# Designing a minibinder against an Alistipes cupin

The target is a cupin type-2 domain-containing protein from Alistipes.

Target sequence: MSDGKGPTAERIAASSSSWNGEPLPAYPAGRPLVSLLRILIPPHARLEEHFHPVVNAGVVLRGELTVVAGNGTERTFRPGEGIVEMVGTLHYGENRGDDEVELVMFYAGAEGVPLSVKSEP

Starting binder: MTLAERVLEEIRAEKAAAVAADDLRGLVDALHKLMQTRKYITEAENEPLWALNRQLFALIEESRRRRGDPDNDSPSGLG

Modelled complex:
Amino acid sequence: MSDGKGPTAERIAASSSSWNGEPLPAYPAGRPLVSLLRILIPPHARLEEHFHPVVNAGVVLRGELTVVAGNGTERTFRPGEGIVEMVGTLHYGENRGDDEVELVMFYAGAEGVPLSVKSEP
Amino acid sequence: MTLAERVLEEIRAEKAAAVAADDLRGLVDALHKLMQTRKYITEAENEPLWALNRQLFALIEESRRRRGDPDNDSPSGLG
């Protein structure tokens, strides 16, 4: 087998639905504002429950991220796996492991539109 | 009016009620409902939807500031 001397590409995610099967909405009207977040989650940390107004997707670089939706549906993502996140659905991310989780998330946003809204005011 | 227009009108009424009552929970709930409503919105209504999103977000931000909570939603928006 060749050792990969030339460029390669792997489609790690492609979907018009989020990971839980919900259809993705249209992108926002207005001037685009793209955001990339590098997110580090300590072992055993749980993030605050929230929802996203905008399409967001990313990839886990290290550790294992568990995403828990408000109805209890959950999925664990491993390094190299792509995440097409829920839009408009309450959820939180959690690191149940002993290693730090690192991921990069892309947000297809617009000026004046938040990336997330916490469920608790 | 269309179903989409009726739903947007309902959310505007909910926004107005939440503002009158200084009800931060109501503002967050209205924005959540707005985002859940997107499946009913045609392309013609896309701009009004996002205008309302921006209005709700600005009101939420101001209400949080009055309560002494600085806005840090970008880090809290982690999936």

Every structure and every effect of a sequence change described here is computed, not measured.

## Helices 2 and 3

Trial 1 changes the binder's arginine 38 to leucine, tryptophan 50 to glutamine and glycine 79 to isoleucine. Carrying these substitutions, it is predicted to bind more weakly than the start. Helix 2 loses a charge, helix 3 loses an aromatic ring and the tail gains bulk. Neither design can be placed reliably on the target, so contacts cannot explain the result.

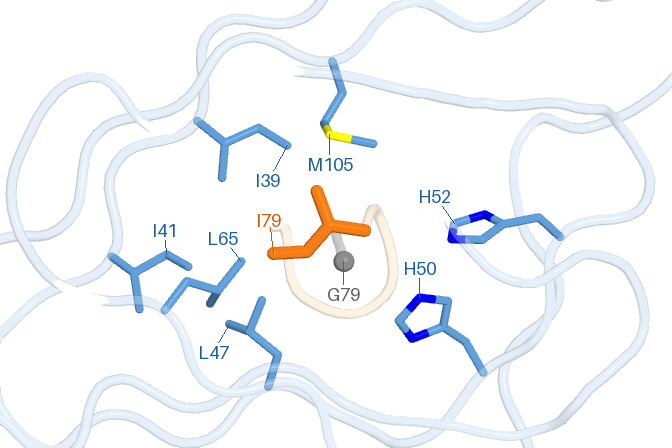
Glycine 79 to isoleucine near target Ile39, Leu47 and His50, with the old side chain gray, the new one orange and target residues blue. Each close-up shows one of several predicted models, with close polar atoms joined by dashes; the text counts only contacts that most of the models share.

Trial 2 changes arginine 25 to tryptophan, glutamine 36 to asparagine and arginine 38 to valine. This binder is expected to stick less well than the start. Helix 2 trades positive charges for hydrophobic groups, and its placement remains uncertain.

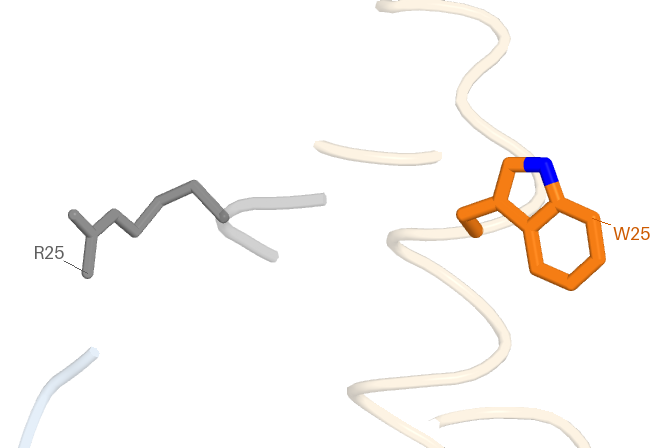
Arginine 25 to tryptophan, with the binders superimposed and no target residue close enough to draw.

Trial 3 changes histidine 32 to phenylalanine and phenylalanine 57 to histidine. Engineered into the start, the pair loosens predicted binding. A polar ring and a nonpolar ring swap helices, with no dependable contacts to interpret.

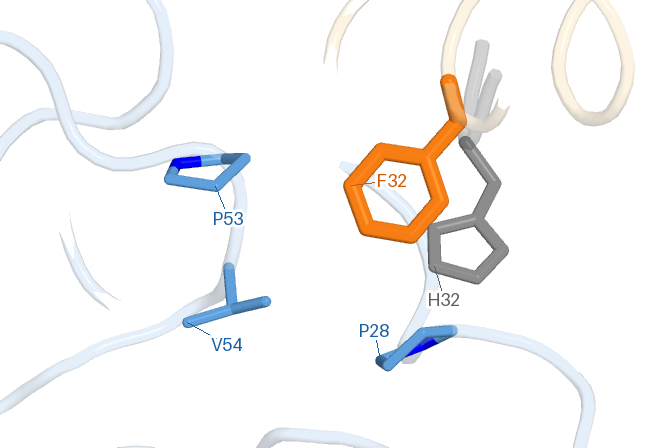
Histidine 32 to phenylalanine, superimposed near target Pro28, Pro53 and Val54.

Trial 4 changes tryptophan 50 to methionine and phenylalanine 57 to isoleucine. The computed outcome is a looser binder than the start. Smaller side chains replace the aromatic rings of helix 3, but the complex is too uncertain to show what is lost.

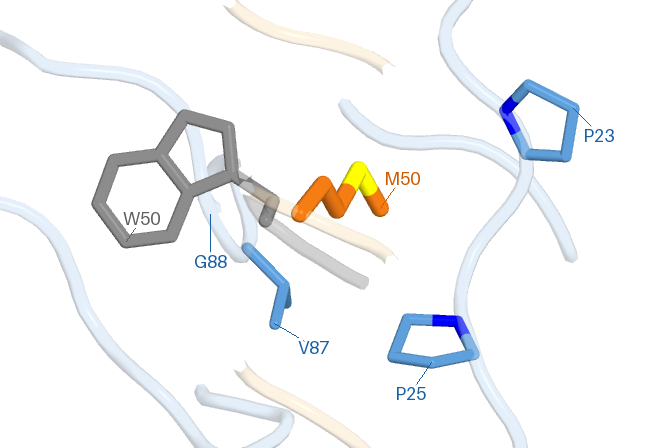
Tryptophan 50 to methionine, superimposed near target Pro23, Pro25 and Val87.

Trial 5 changes methionine 35 to phenylalanine and serine 74 to aspartate. The result is poorer predicted binding than the start. Helix 2 gains a rigid ring and the tail a negative charge, again without a settled position on the target.

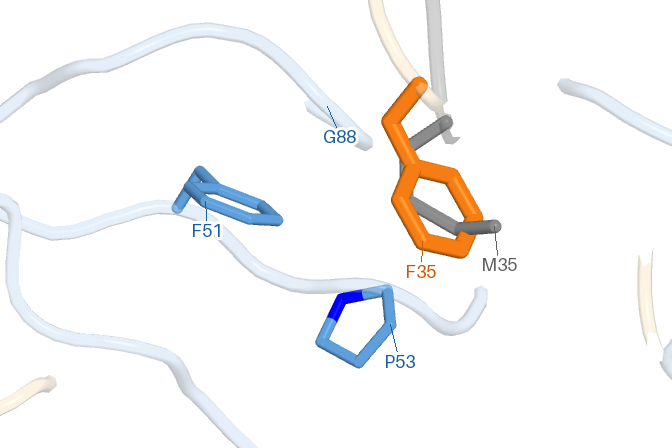
Methionine 35 to phenylalanine beside target Phe51, Pro53 and Gly88.

Trial 6 changes leucine 24 to glycine, valine 28 to aspartate and asparagine 53 to aspartate. With these, the binder is predicted to be weaker than the start, which remains the best design so far. Glycine and aspartate are poor helix formers and may unsettle the fold, though no reliable complex supports this inference.

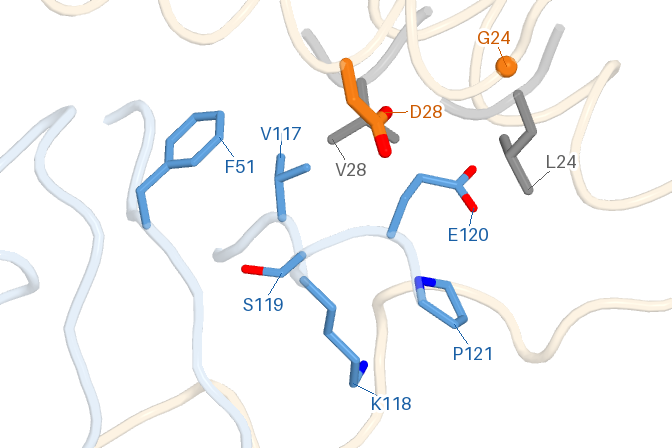
Valine 28 to aspartate and leucine 24 to glycine near target Phe51, Val117 and Pro121.

Trial 7 changes leucine 31 to serine, in helix 2. The binder bearing it is predicted to stick far better than the start and becomes the best design so far. The complex is now well defined, yet Ser31 only grazes target Phe51. The gain therefore probably comes from removing bulk: leucine may have kept the helix from seating against the target.

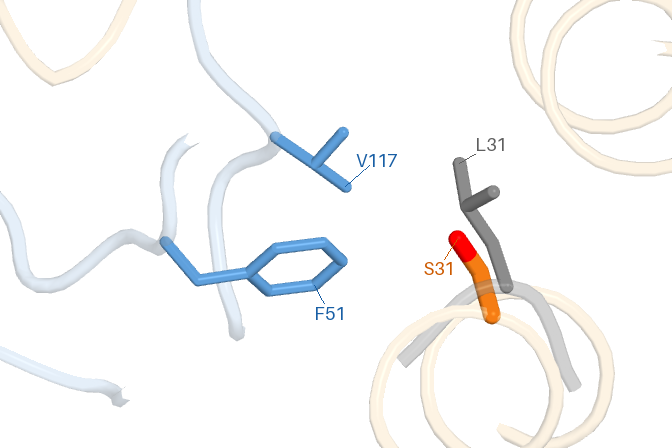
Leucine 31 to serine beside target Phe51 and Val117.

## The helical face and the target's loops

Trial 8 changes arginine 38 to leucine, tryptophan 50 to glutamine and glycine 79 to valine. Built into the Ser31 design, they loosen predicted binding.

Binder Arg38 packs against target Pro25 and hydrogen-bonds to the Ala26 backbone, whereas leucine merely brushes Pro25. Binder Gln50 keeps tryptophan's contact with target Pro28 and its bond to the Ala29 backbone, but loses packing against Ala29, Pro53 and Val113. Binder Arg54 also leaves Val113. In the tail, Val79 nestles among target Ile39, Ile41, Leu47 and Leu65, its backbone bonding to His50 and Gly93, while binder Ser76 engages target Glu48. The helical losses may outweigh these gains.

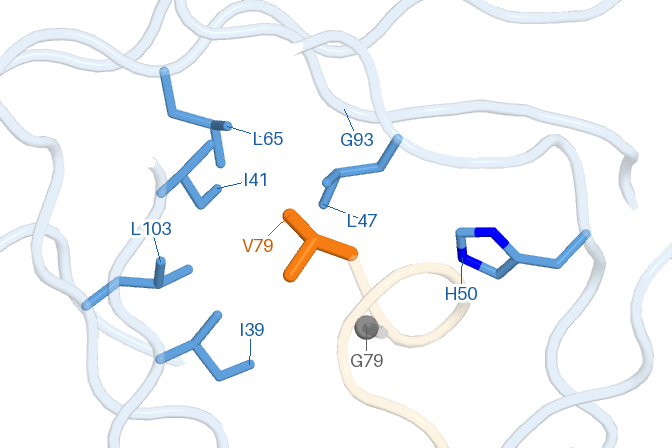
Glycine 79 to valine among target Ile39, Ile41, Leu47 and Leu65.

Trial 9 changes arginine 38 to methionine and tyrosine 40 to isoleucine. The modelled outcome is a far looser binder than the best design so far. Met38 cannot form arginine's bond to target Ala26, and Ile40 loses the tyrosine's packing against target Pro23. Aromatic rings stack well on proline, so that loss is a plausible contributor. Binder Trp50 and Arg54 also lose contacts, and new ones from Gln36 and Glu43 apparently do not compensate.

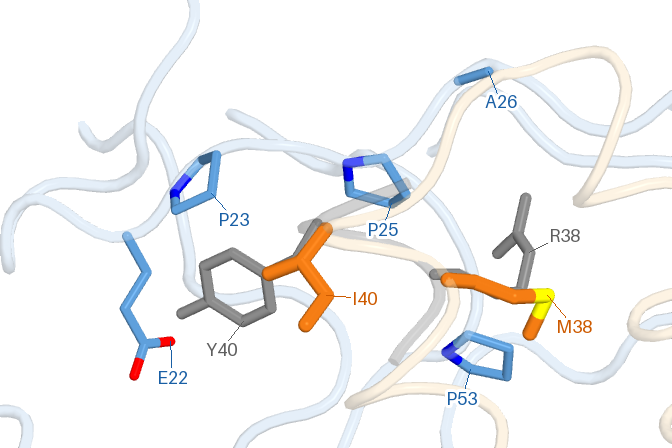
Arginine 38 to methionine and tyrosine 40 to isoleucine near target Pro23, Pro25 and Ala26.

Trial 10 changes arginine 25 to asparagine, phenylalanine 57 to lysine and leucine 78 to alanine. The verdict is much poorer predicted binding than the best design so far, with no trustworthy placement. Before substitution, binder Arg25 forms a salt bridge with target Glu120, Leu78 makes only glancing contacts, and Phe57 rests on target Pro53, Val113, Pro114 and Val117. A charged lysine should suit that nonpolar patch badly, although its effect is not isolated.

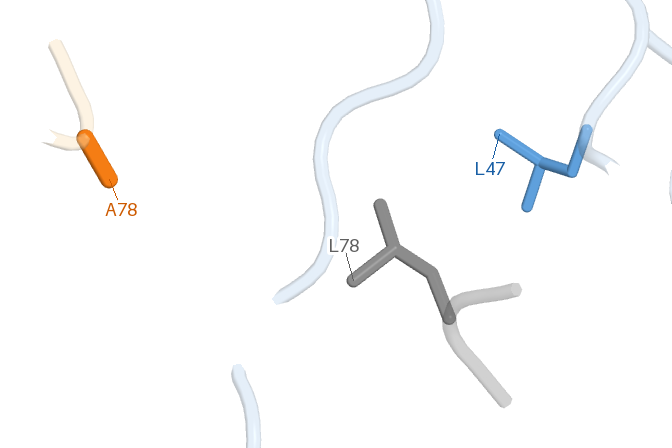
Leucine 78 to alanine, superimposed near target Leu47.

Trial 11 changes histidine 32 to leucine, methionine 35 to lysine and glutamine 36 to methionine. Carrying these, the binder is predicted to be far weaker than the best design so far, and its position becomes uncertain. Binder His32 normally packs against target Phe51 and Leu90 and bonds to the Gly88 backbone. Binder Met35 covers target Phe51, Pro53 and Gly88, while Gln36 makes little contact. Removing the hydrogen bond and putting a charge on this surface may both be costly.

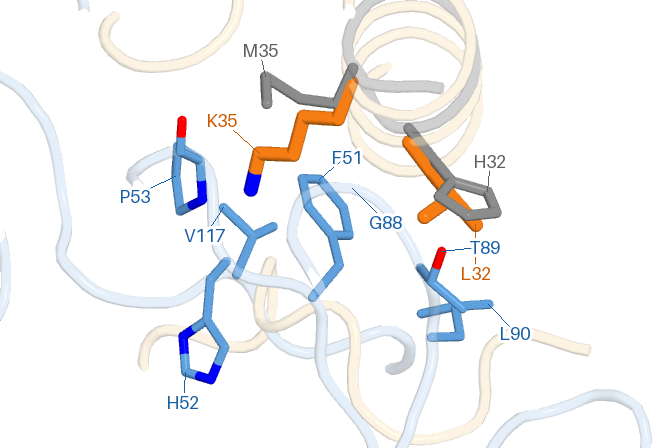
Histidine 32 to leucine and methionine 35 to lysine, superimposed near target Phe51, Pro53, Gly88 and Leu90.

Trial 12 changes histidine 32 to glutamate, proline 75 to aspartate and leucine 78 to isoleucine. This variant is expected to stick less well than the Ser31 design. Glu32 retains the packing against target Phe51 and Leu90 but loses the bond to Gly88, which binder Gln36 takes up. In the tail, position 75 still skims target Leu37, and Ile78 packs more closely against target Ile39 and Leu47. Losing histidine may matter, but these mixed changes give no clear explanation.

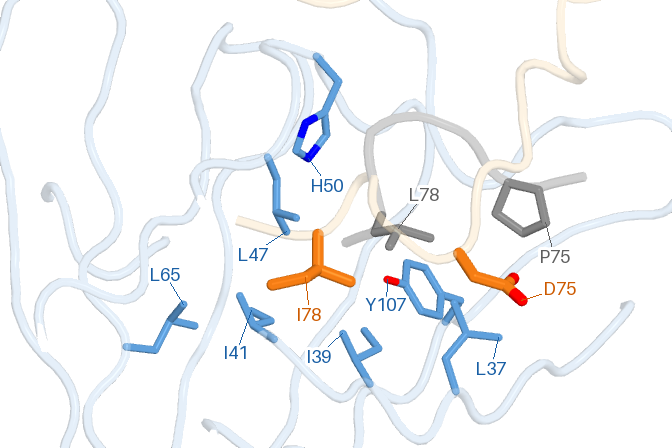
Leucine 78 to isoleucine and proline 75 to aspartate near target Leu37, Ile39 and Leu47.

## The binder's tail and the rim of the interface

Trial 13 changes aspartate 69 to leucine and glycine 77 to tyrosine. Engineered into the best design so far, they tighten predicted binding, and both are carried forward. Asp69 has no lasting partner, whereas Leu69 meets the nonpolar ring of target Pro121. Tyr77 exchanges glycine's backbone bond to target His50 for packing along Lys118. Binder Asn72 also settles against target Ser116 and Val117. Together, the substitutions appear to anchor the tail along the target's C-terminal loop.

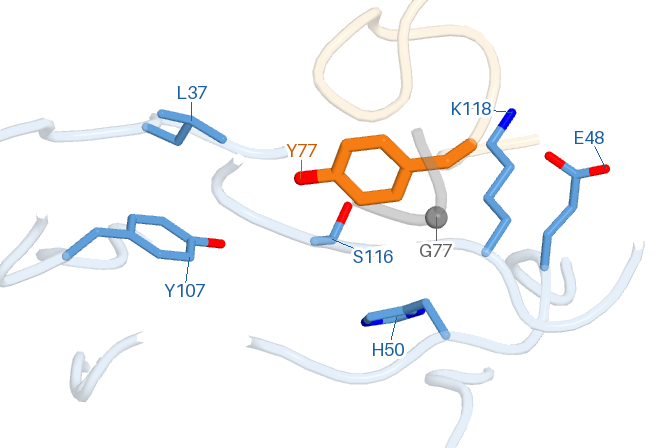
Glycine 77 to tyrosine near target His50, Ser116 and Lys118.

Trial 14 changes leucine 24 to proline, glutamate 61 to aspartate and arginine 64 to glutamate. The prediction is a looser binder than the best design so far. Glu64 turns a like-charge encounter with target Lys118 into a salt bridge. Pro24 keeps contact with target Pro121, now joined by binder Val28, and Asp61 loses only a faint touch on target Pro114. These contacts do not explain the decline, although proline or aspartate might disturb the helices.

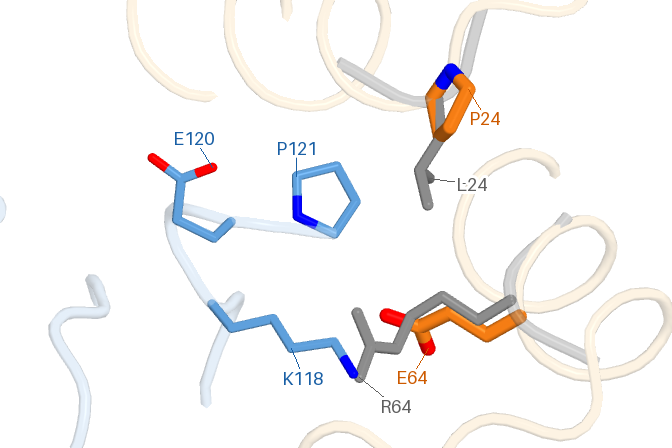
Arginine 64 to glutamate and leucine 24 to proline near target Lys118, Glu120 and Pro121.

Trial 15 changes arginine 38 to leucine, asparagine 46 to serine and tyrosine 77 back to glycine. The net result is improved predicted binding, making this the best design so far.

Leu38 gives up the bond to target Ala26, Gly77 makes only light contacts, and position 46 has no steady partner before or after. Binder Lys39 gains packing against target Val87, but Arg25 loses its salt bridge, Met35 its contact with target Gly88, and Trp50 its bond to target Ala29. The contacts do not account for the gain. Leu38 also appears in the unfavorable trials 1 and 8, a reminder that a group's outcome cannot be assigned to each member.

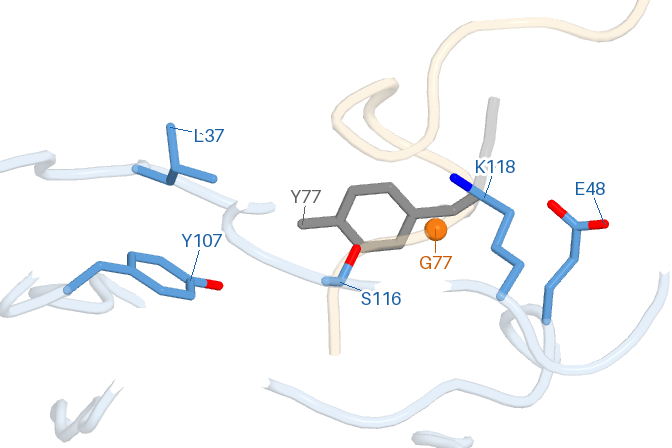
Tyrosine 77 to glycine near target Glu48, Ser116 and Lys118.

Trial 16 changes tryptophan 50 to glutamine and glycine 79 to isoleucine. Carrying both, the binder is predicted to be weaker than the best design so far. Gln50 still meets target Pro28 and adds a bond to the Ala29 backbone, while Ile79 fills a largely hydrophobic pocket including target Ile39, Leu65, Leu103 and Met105. Although other contacts also form, binder Lys39 loses packing against target Val87, and binder Asp73 loses its bond to target Ser116. As in trial 8, binder Arg54 leaves target Val113, suggesting that such combinations fill the pocket at the expense of fit elsewhere.

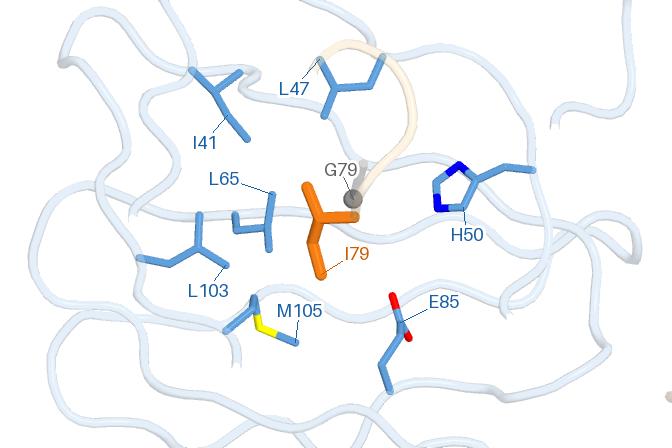
Glycine 79 to isoleucine among target Leu65, Glu85, Leu103 and Met105.

## The whole interface

The best design overall comes from trial 15 and is predicted to bind far better than the start. It carries leucine 31 to serine, arginine 38 to leucine, asparagine 46 to serine and aspartate 69 to leucine.

Final binder: MTLAERVLEEIRAEKAAAVAADDLRGLVDASHKLMQTLKYITEAESEPLWALNRQLFALIEESRRRRGLPDNDSPSGLG

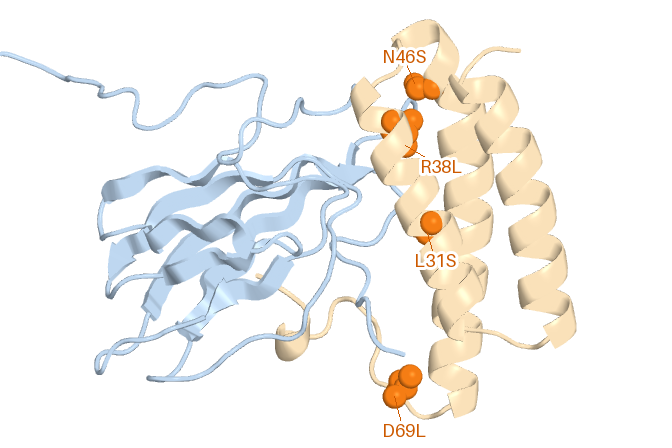
The final complex, with the target pale blue, the binder pale orange and side chains that differ from the start as orange spheres.

The predictions favor a binder that lays its helices across the target's proline-rich loops. The clearest preference, and the only one tested alone, is for a small serine over leucine at binder position 31. Nearby, His32 and Met35 cover target Phe51, with histidine also supplying a hydrogen bond. Aromatic rings suit the target's prolines: binder Tyr40 meets Pro23, Trp50 meets Pro28, and Phe57 meets the patch around Pro53 and Pro114.

Polar contacts surround this core. Binder Lys39 pairs with target Glu22, and binder Arg54 bonds to the backbone of target Ala29 and Glu111. In the tail, Asn72 and Asp73 hold the target's C-terminal loop, possibly helped by a nonpolar residue at 69.

The predictions disfavor combinations that put lysine at binder position 35 or 57, replace His32, or remove the rings at 40, 50 or 57. Enlarging Gly79, tested only alongside Gln50, adds contacts without improving predicted binding, so a filled pocket is not by itself evidence of a better design.